Engineer: The target is the ATP-dependent Clp protease adapter protein ClpS from Mesorhizobium: MPPETVTKPRVKVKPKTERPKLHKVILVNDDFTPREFVVMVLRAEFRLTDDQAYRVMITAHQKGVCVVSVYPKDVAETKATRATDAGKAAGFPLMFTTEPET

The starting nanobody, numbered sequentially along its chain, is: QVQLVESGGGLVQPGGSLRLSCAASGFTFPILSMGWYRQAPGKQRELVARFISEDITMYADSVKGRFTISGDNAKNTVYLQMNSLKPEDTAVYYCNARSRISGSSYEAYDYWGQGTQVTVSS

All structures and binding effects discussed here are computed rather than measured.

What does Tyr106Leu do in the binder's CDR3?

Analyst: It is strongly disfavored by the calculation. Tyr106 rests against target Lys88 and makes a backbone hydrogen bond to it. With leucine, no reliable binding arrangement emerges. A purely aliphatic side chain may be a poor neighbor for that lysine. The starting design remains the incumbent.

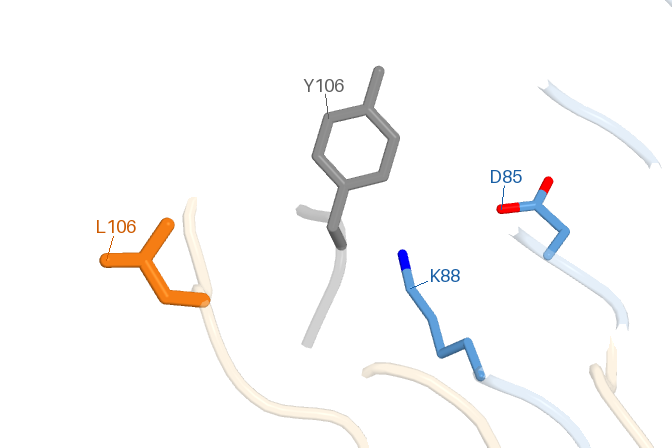
Tyr106Leu is overlaid on the earlier pose, with the old side chain gray, the new one orange, and target Asp85 and Lys88 blue. Here and below, any dashes link polar atoms that lie close in one sampled model; the discussion ignores those that don't recur across predictions.

Engineer: What about Ser33Arg in CDR1?

Analyst: That design is predicted to bind much more weakly. Ser33 sits against target Ala89 and hydrogen-bonds to its backbone, whereas the arginine design has no dependable pose. So long a side chain probably cannot fit where serine does. Serine stays.

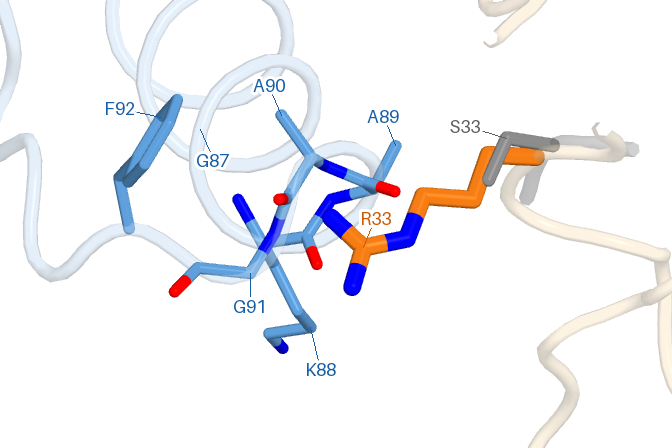
Ser33Arg is overlaid on the earlier pose beside target residues Gly87 through Phe92.

Engineer: And Ser33Trp + Thr57Ile + Arg98Gly, across the three CDRs?

Analyst: The modelled interaction is about as strong as before, but the pose is different. Binder Ser33 and Arg98 give up their hydrogen bonds to the target backbone around Ala89, and Gly98 makes no lasting contact. Trp33 instead lies against target Glu36, Phe37 and Met40, while binder position 57 goes from grazing target Met40 to grazing Ala44. The new packing may offset the lost bonds. None of these changes is kept.

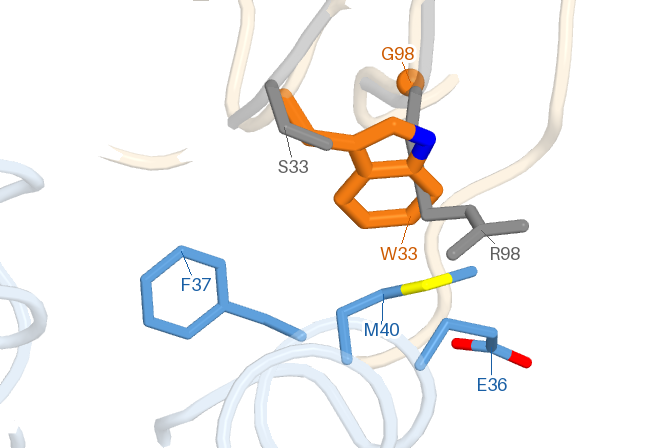
Ser33Trp + Arg98Gly is shown near target Glu36, Phe37 and Met40, with the old binder overlaid on the new pose.

Engineer: How does Asp55Ser in CDR2 fare?

Analyst: It is favored by the calculation and becomes the incumbent. Asp55 contacts target Ala44 and forms a salt bridge with target Arg47; serine only brushes target Met40 and Ala44. Those contacts don't explain the gain, though removing a charge beside a hydrophobic patch may lower the cost of shedding water.

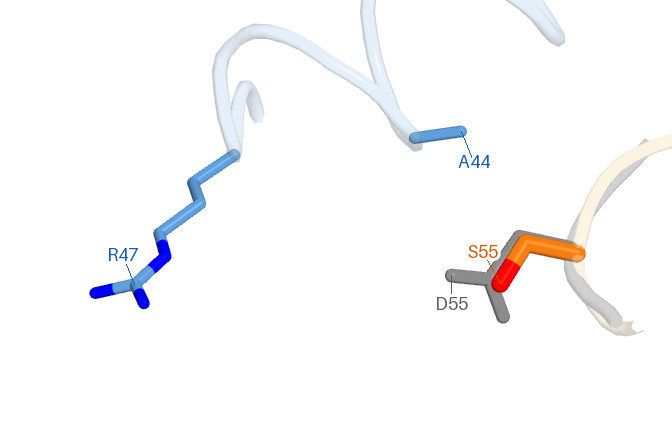
Asp55Ser is shown with target Ala44 and Arg47.

Engineer: What happens with Ile52Phe in the same loop?

Analyst: The modelled interaction gets much weaker. Ile52 nestles among target Phe37, Ala89 and Ala90, and with phenylalanine the binder cannot be placed with confidence. Both residues are hydrophobic, so the ring's size and shape are the likely problem. Isoleucine stays.

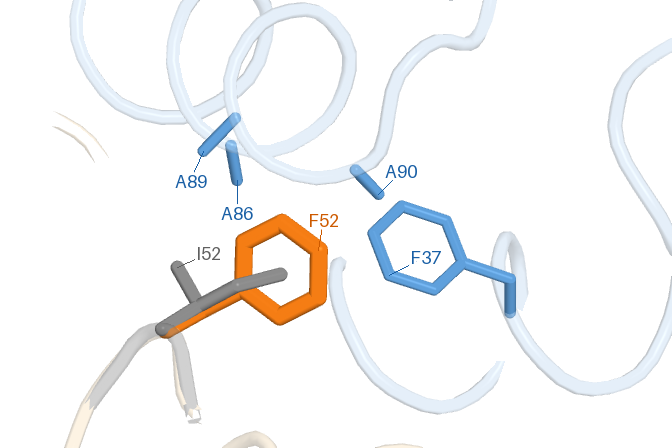
Ile52Phe is overlaid on the earlier pose near target Phe37, Ala86, Ala89 and Ala90.

Engineer: And Thr57Ala, also in CDR2?

Analyst: It is heavily disfavored by the calculation and is dropped. Thr57 only grazes target Met40, yet the alanine design has no convincing pose. So light a contact doesn't account for that; threonine may help support the loop's shape.

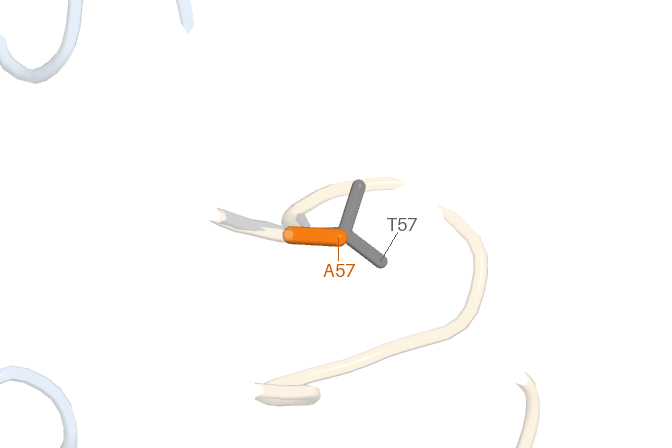
Thr57Ala is shown with no target residue close enough to draw.

Engineer: What does Ile101Ala do in CDR3?

Analyst: Predicted binding is essentially unchanged. Neither residue keeps in contact with the target, so this side chain seems to contribute little. The incumbent stands.

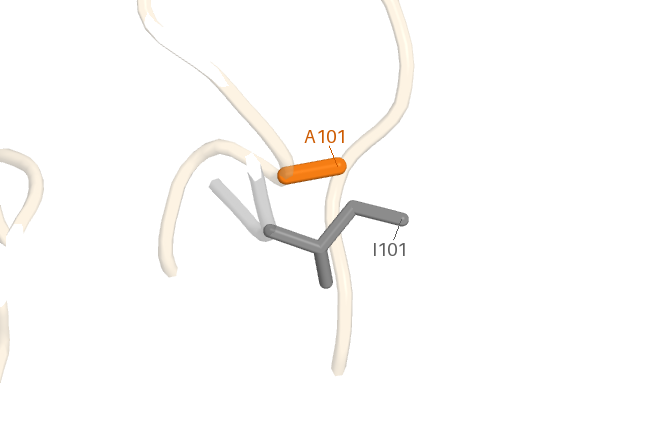
Ile101Ala is shown with no target residue near enough to include.

Engineer: What about Tyr106Asp?

Analyst: This design is predicted to bind more tightly and is the new incumbent. In the preceding one, Tyr106 only skims target Lys88, while Asp106 makes a backbone hydrogen bond to it. A negative charge near the lysine plausibly helps too, although this pose shows no salt bridge between them.

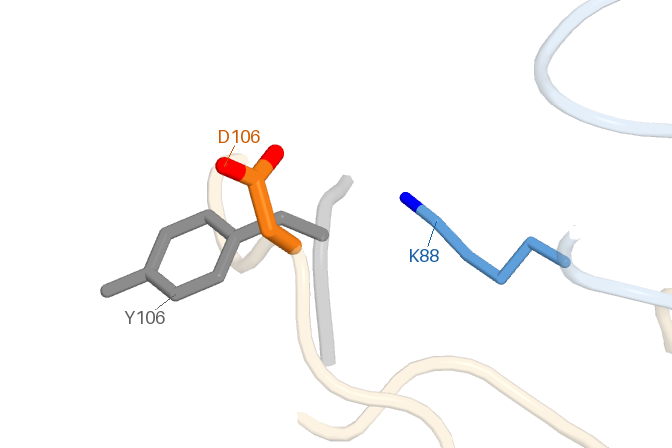
Tyr106Asp is shown beside target Lys88.

Engineer: How does Leu32Trp + Arg100Glu + Asp106Trp fare?

Analyst: The modelled interaction becomes far weaker, with no trustworthy pose, so the incumbent stays. There, Leu32 in CDR1 leans on target Lys88 and Ala89. In CDR3, Arg100 forms a salt bridge with target Asp85, despite lying near the like charge of Lys88, and Asp106 hydrogen-bonds to that lysine. Glutamate could repel Asp85 and the tryptophans could crowd the site, but no single change can be blamed.

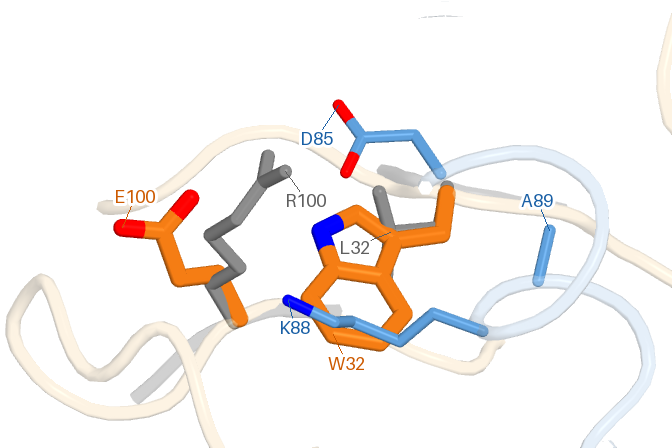
Leu32Trp + Arg100Glu is overlaid on the earlier pose near target Asp85, Lys88 and Ala89.

Engineer: What happens with Thr57Tyr?

Analyst: The calculation has no clear preference, so threonine remains. Tyrosine, like threonine, makes only glancing contact with target Met40. Elsewhere, binder Asp106 gains a salt bridge with target Lys88 while binder Met58 loses its packing against target Ala90, and these may cancel.

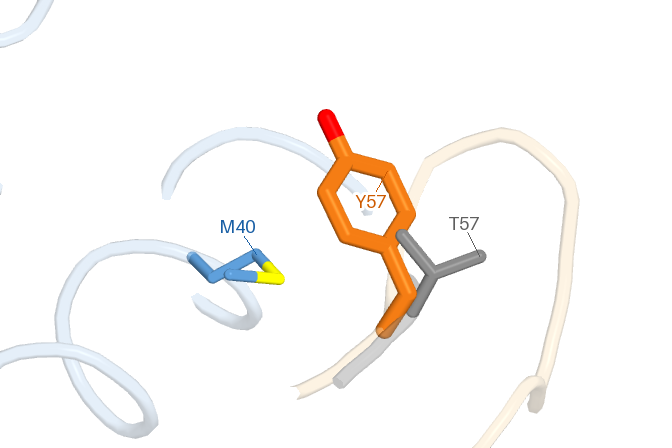
Thr57Tyr is shown beside target Met40.

Engineer: And Thr57Tyr + Met58Ile + Ala108Val?

Analyst: The modelled interaction gets stronger, and all three changes enter the incumbent. In CDR2, Tyr57 now settles against target Met40, and Ile58 covers target Phe37, Ala90 and Phe92 as methionine does. In CDR3, Val108 presses on target Lys88, which alanine hardly reaches. Fuller packing is a plausible cause. Thr57Tyr alone is neutral, but this design cannot divide the credit further.

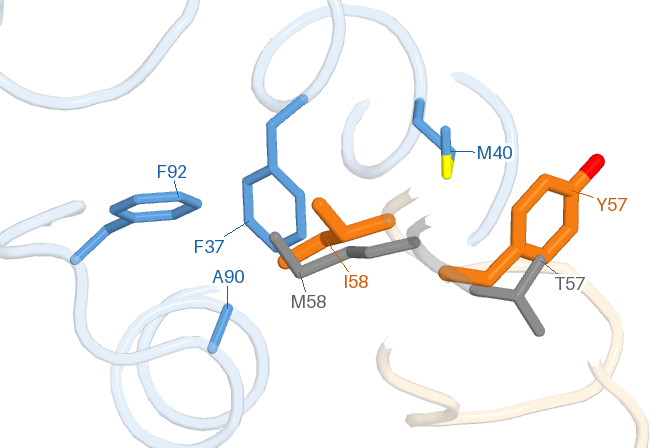
Met58Ile + Thr57Tyr is shown with target Phe37, Met40, Ala90 and Phe92.

Engineer: What does Ser33Gly do?

Analyst: The design is predicted to bind more weakly, so serine stays. Glycine lacks the hydroxyl, loses the hydrogen bond to target Ala89's backbone and scarcely meets that residue. Binder Arg50 picks up a bond to the same backbone, and binder Leu32 and Ile52 gain contact with target Asp85 and Ala86 respectively, but these apparently don't compensate.

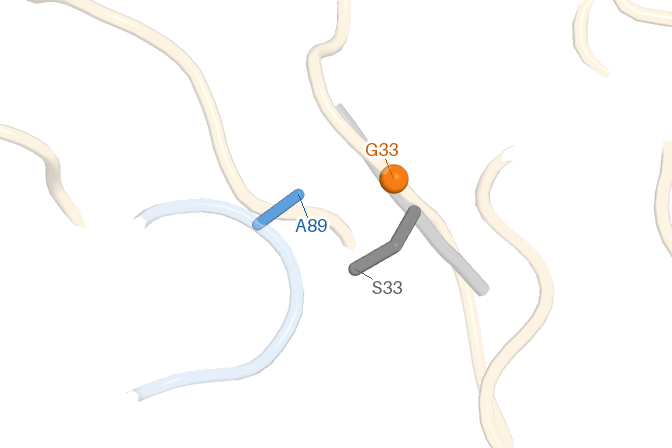
Ser33Gly is shown beside target Ala89.

Engineer: What about Ile58Tyr?

Analyst: It is strongly disfavored by the calculation and is not kept. Tyrosine retains target Phe92 and reaches Pro34, but leaves Phe37 and Ala90. Binder Ile52 also loses target Phe37, and binder Asp61 comes near the like charge of target Glu36, although binder Arg50 gains contact with Ala90. The bulky ring with its polar tip seems to disrupt the hydrophobic fit.

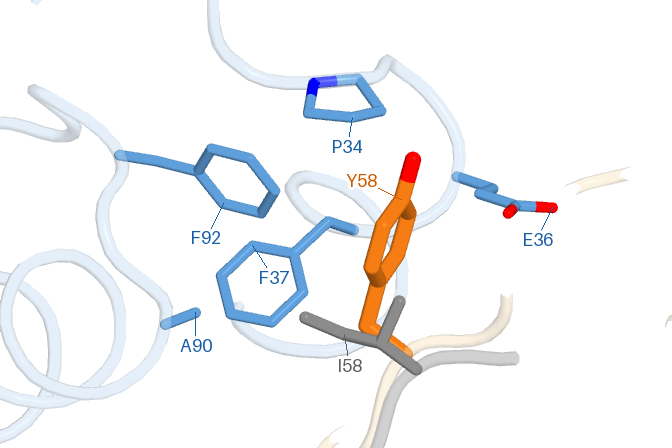
Ile58Tyr is shown with target Pro34, Glu36, Phe37, Ala90 and Phe92.

Engineer: How does Ser55Thr fare?

Analyst: The modelled interaction holds about level. Both residues lightly touch target Met40 and Ala44, so the extra methyl group appears to add little. Ser55 stays.

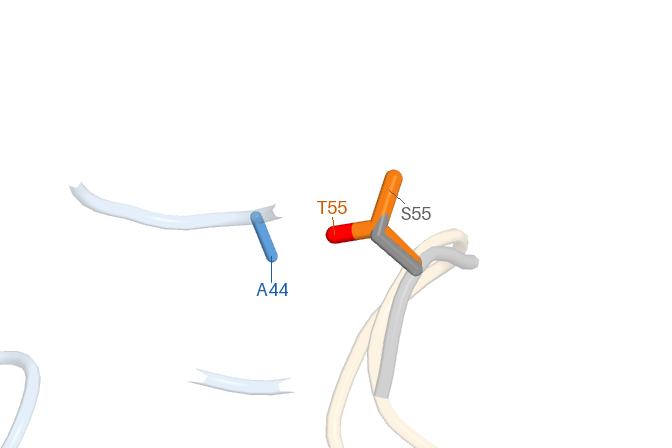
Ser55Thr is shown beside target Ala44.

Engineer: And Arg98Asn?

Analyst: It is disfavored by the calculation, and arginine is retained. Arg98 lies against target Ala89 and hydrogen-bonds to the backbones of Ala89 and Ala90. Asparagine keeps only the bond to Ala89, probably because it lacks the reach. Binder Ser33 also loses its packing against Ala89, while binder Ser55 gains firmer contact with target Ala44.

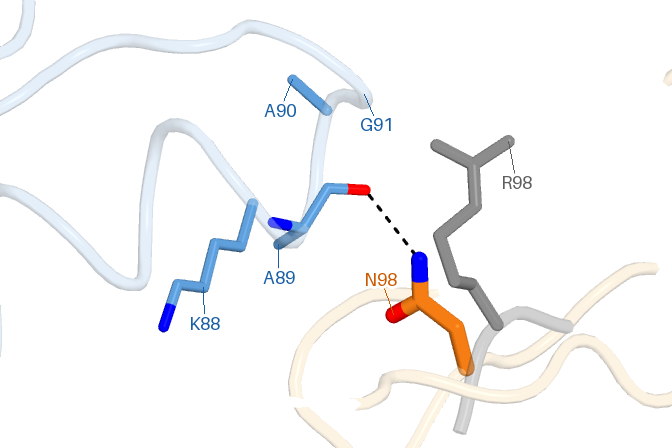
Arg98Asn is shown with target Lys88, Ala89, Ala90 and Gly91.

Engineer: What happens with Ile58Met?

Analyst: It is predicted to bind about as tightly, so Ile58 stays. Either side chain covers target Phe37, Ala90 and Phe92. This suggests that the earlier triple change owes little to Met58Ile, and more to Ala108Val, alone or together with Thr57Tyr.

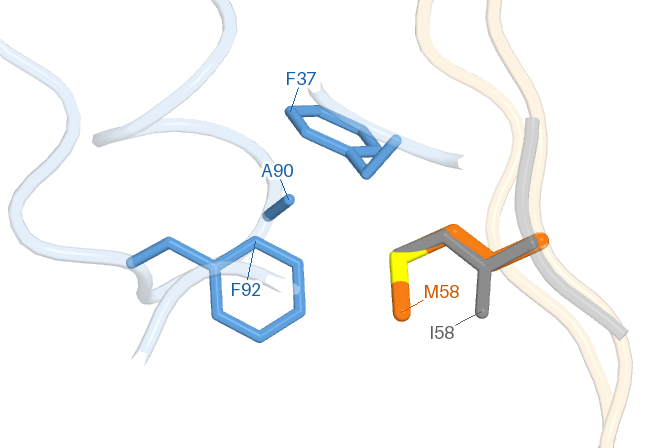
Ile58Met is shown with target Phe37, Ala90 and Phe92.

Engineer: Which design is best overall?

Analyst: The incumbent, carrying Asp55Ser + Thr57Tyr + Met58Ile + Tyr106Asp + Ala108Val. The calculation favors it greatly over the start and predicts its interface with confidence. Its sequence is: QVQLVESGGGLVQPGGSLRLSCAASGFTFPILSMGWYRQAPGKQRELVARFISESIYIYADSVKGRFTISGDNAKNTVYLQMNSLKPEDTAVYYCNARSRISGSSDEVYDYWGQGTQVTVSS

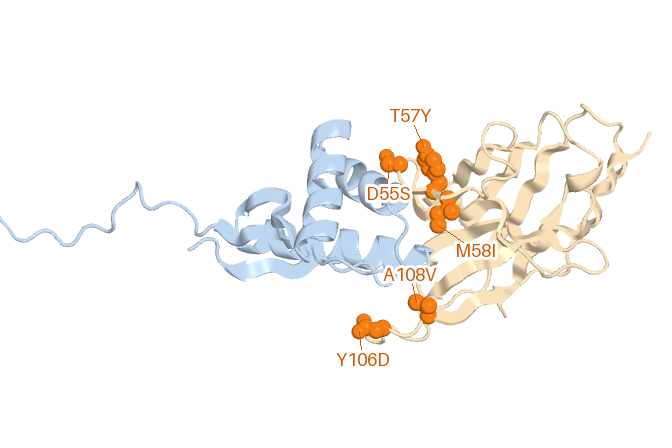
The whole final complex shows the target in pale blue and the binder in pale orange, with side chains that differ from the start as orange spheres.

Engineer: So what does this target want from a binder?

Analyst: The predictions favor a well-fitted hydrophobic CDR2 over target Phe37, Met40, Ala90 and Phe92. On the binder, that means isoleucine at 52 and isoleucine or methionine at 58, alongside Ile56, which is never varied. Tyr57 suits Met40 in the design that also has Val108, and position 55 does better with serine or threonine than with aspartate.

They also favor hydrogen bonds to the target backbone at Ala89 and Ala90, supplied by the binder's small Ser33 and long Arg98. Around target Lys88, they prefer aspartate at binder position 106 and probably valine at 108. Binder Lys64 and Arg100 pair with target Glu36 and Asp85 respectively, though neither salt bridge is tested alone.

In this pose, the predictions argue against aromatic rings at binder positions 52 and 58, arginine or glycine at 33, alanine at 57, asparagine at 98 and leucine at 106.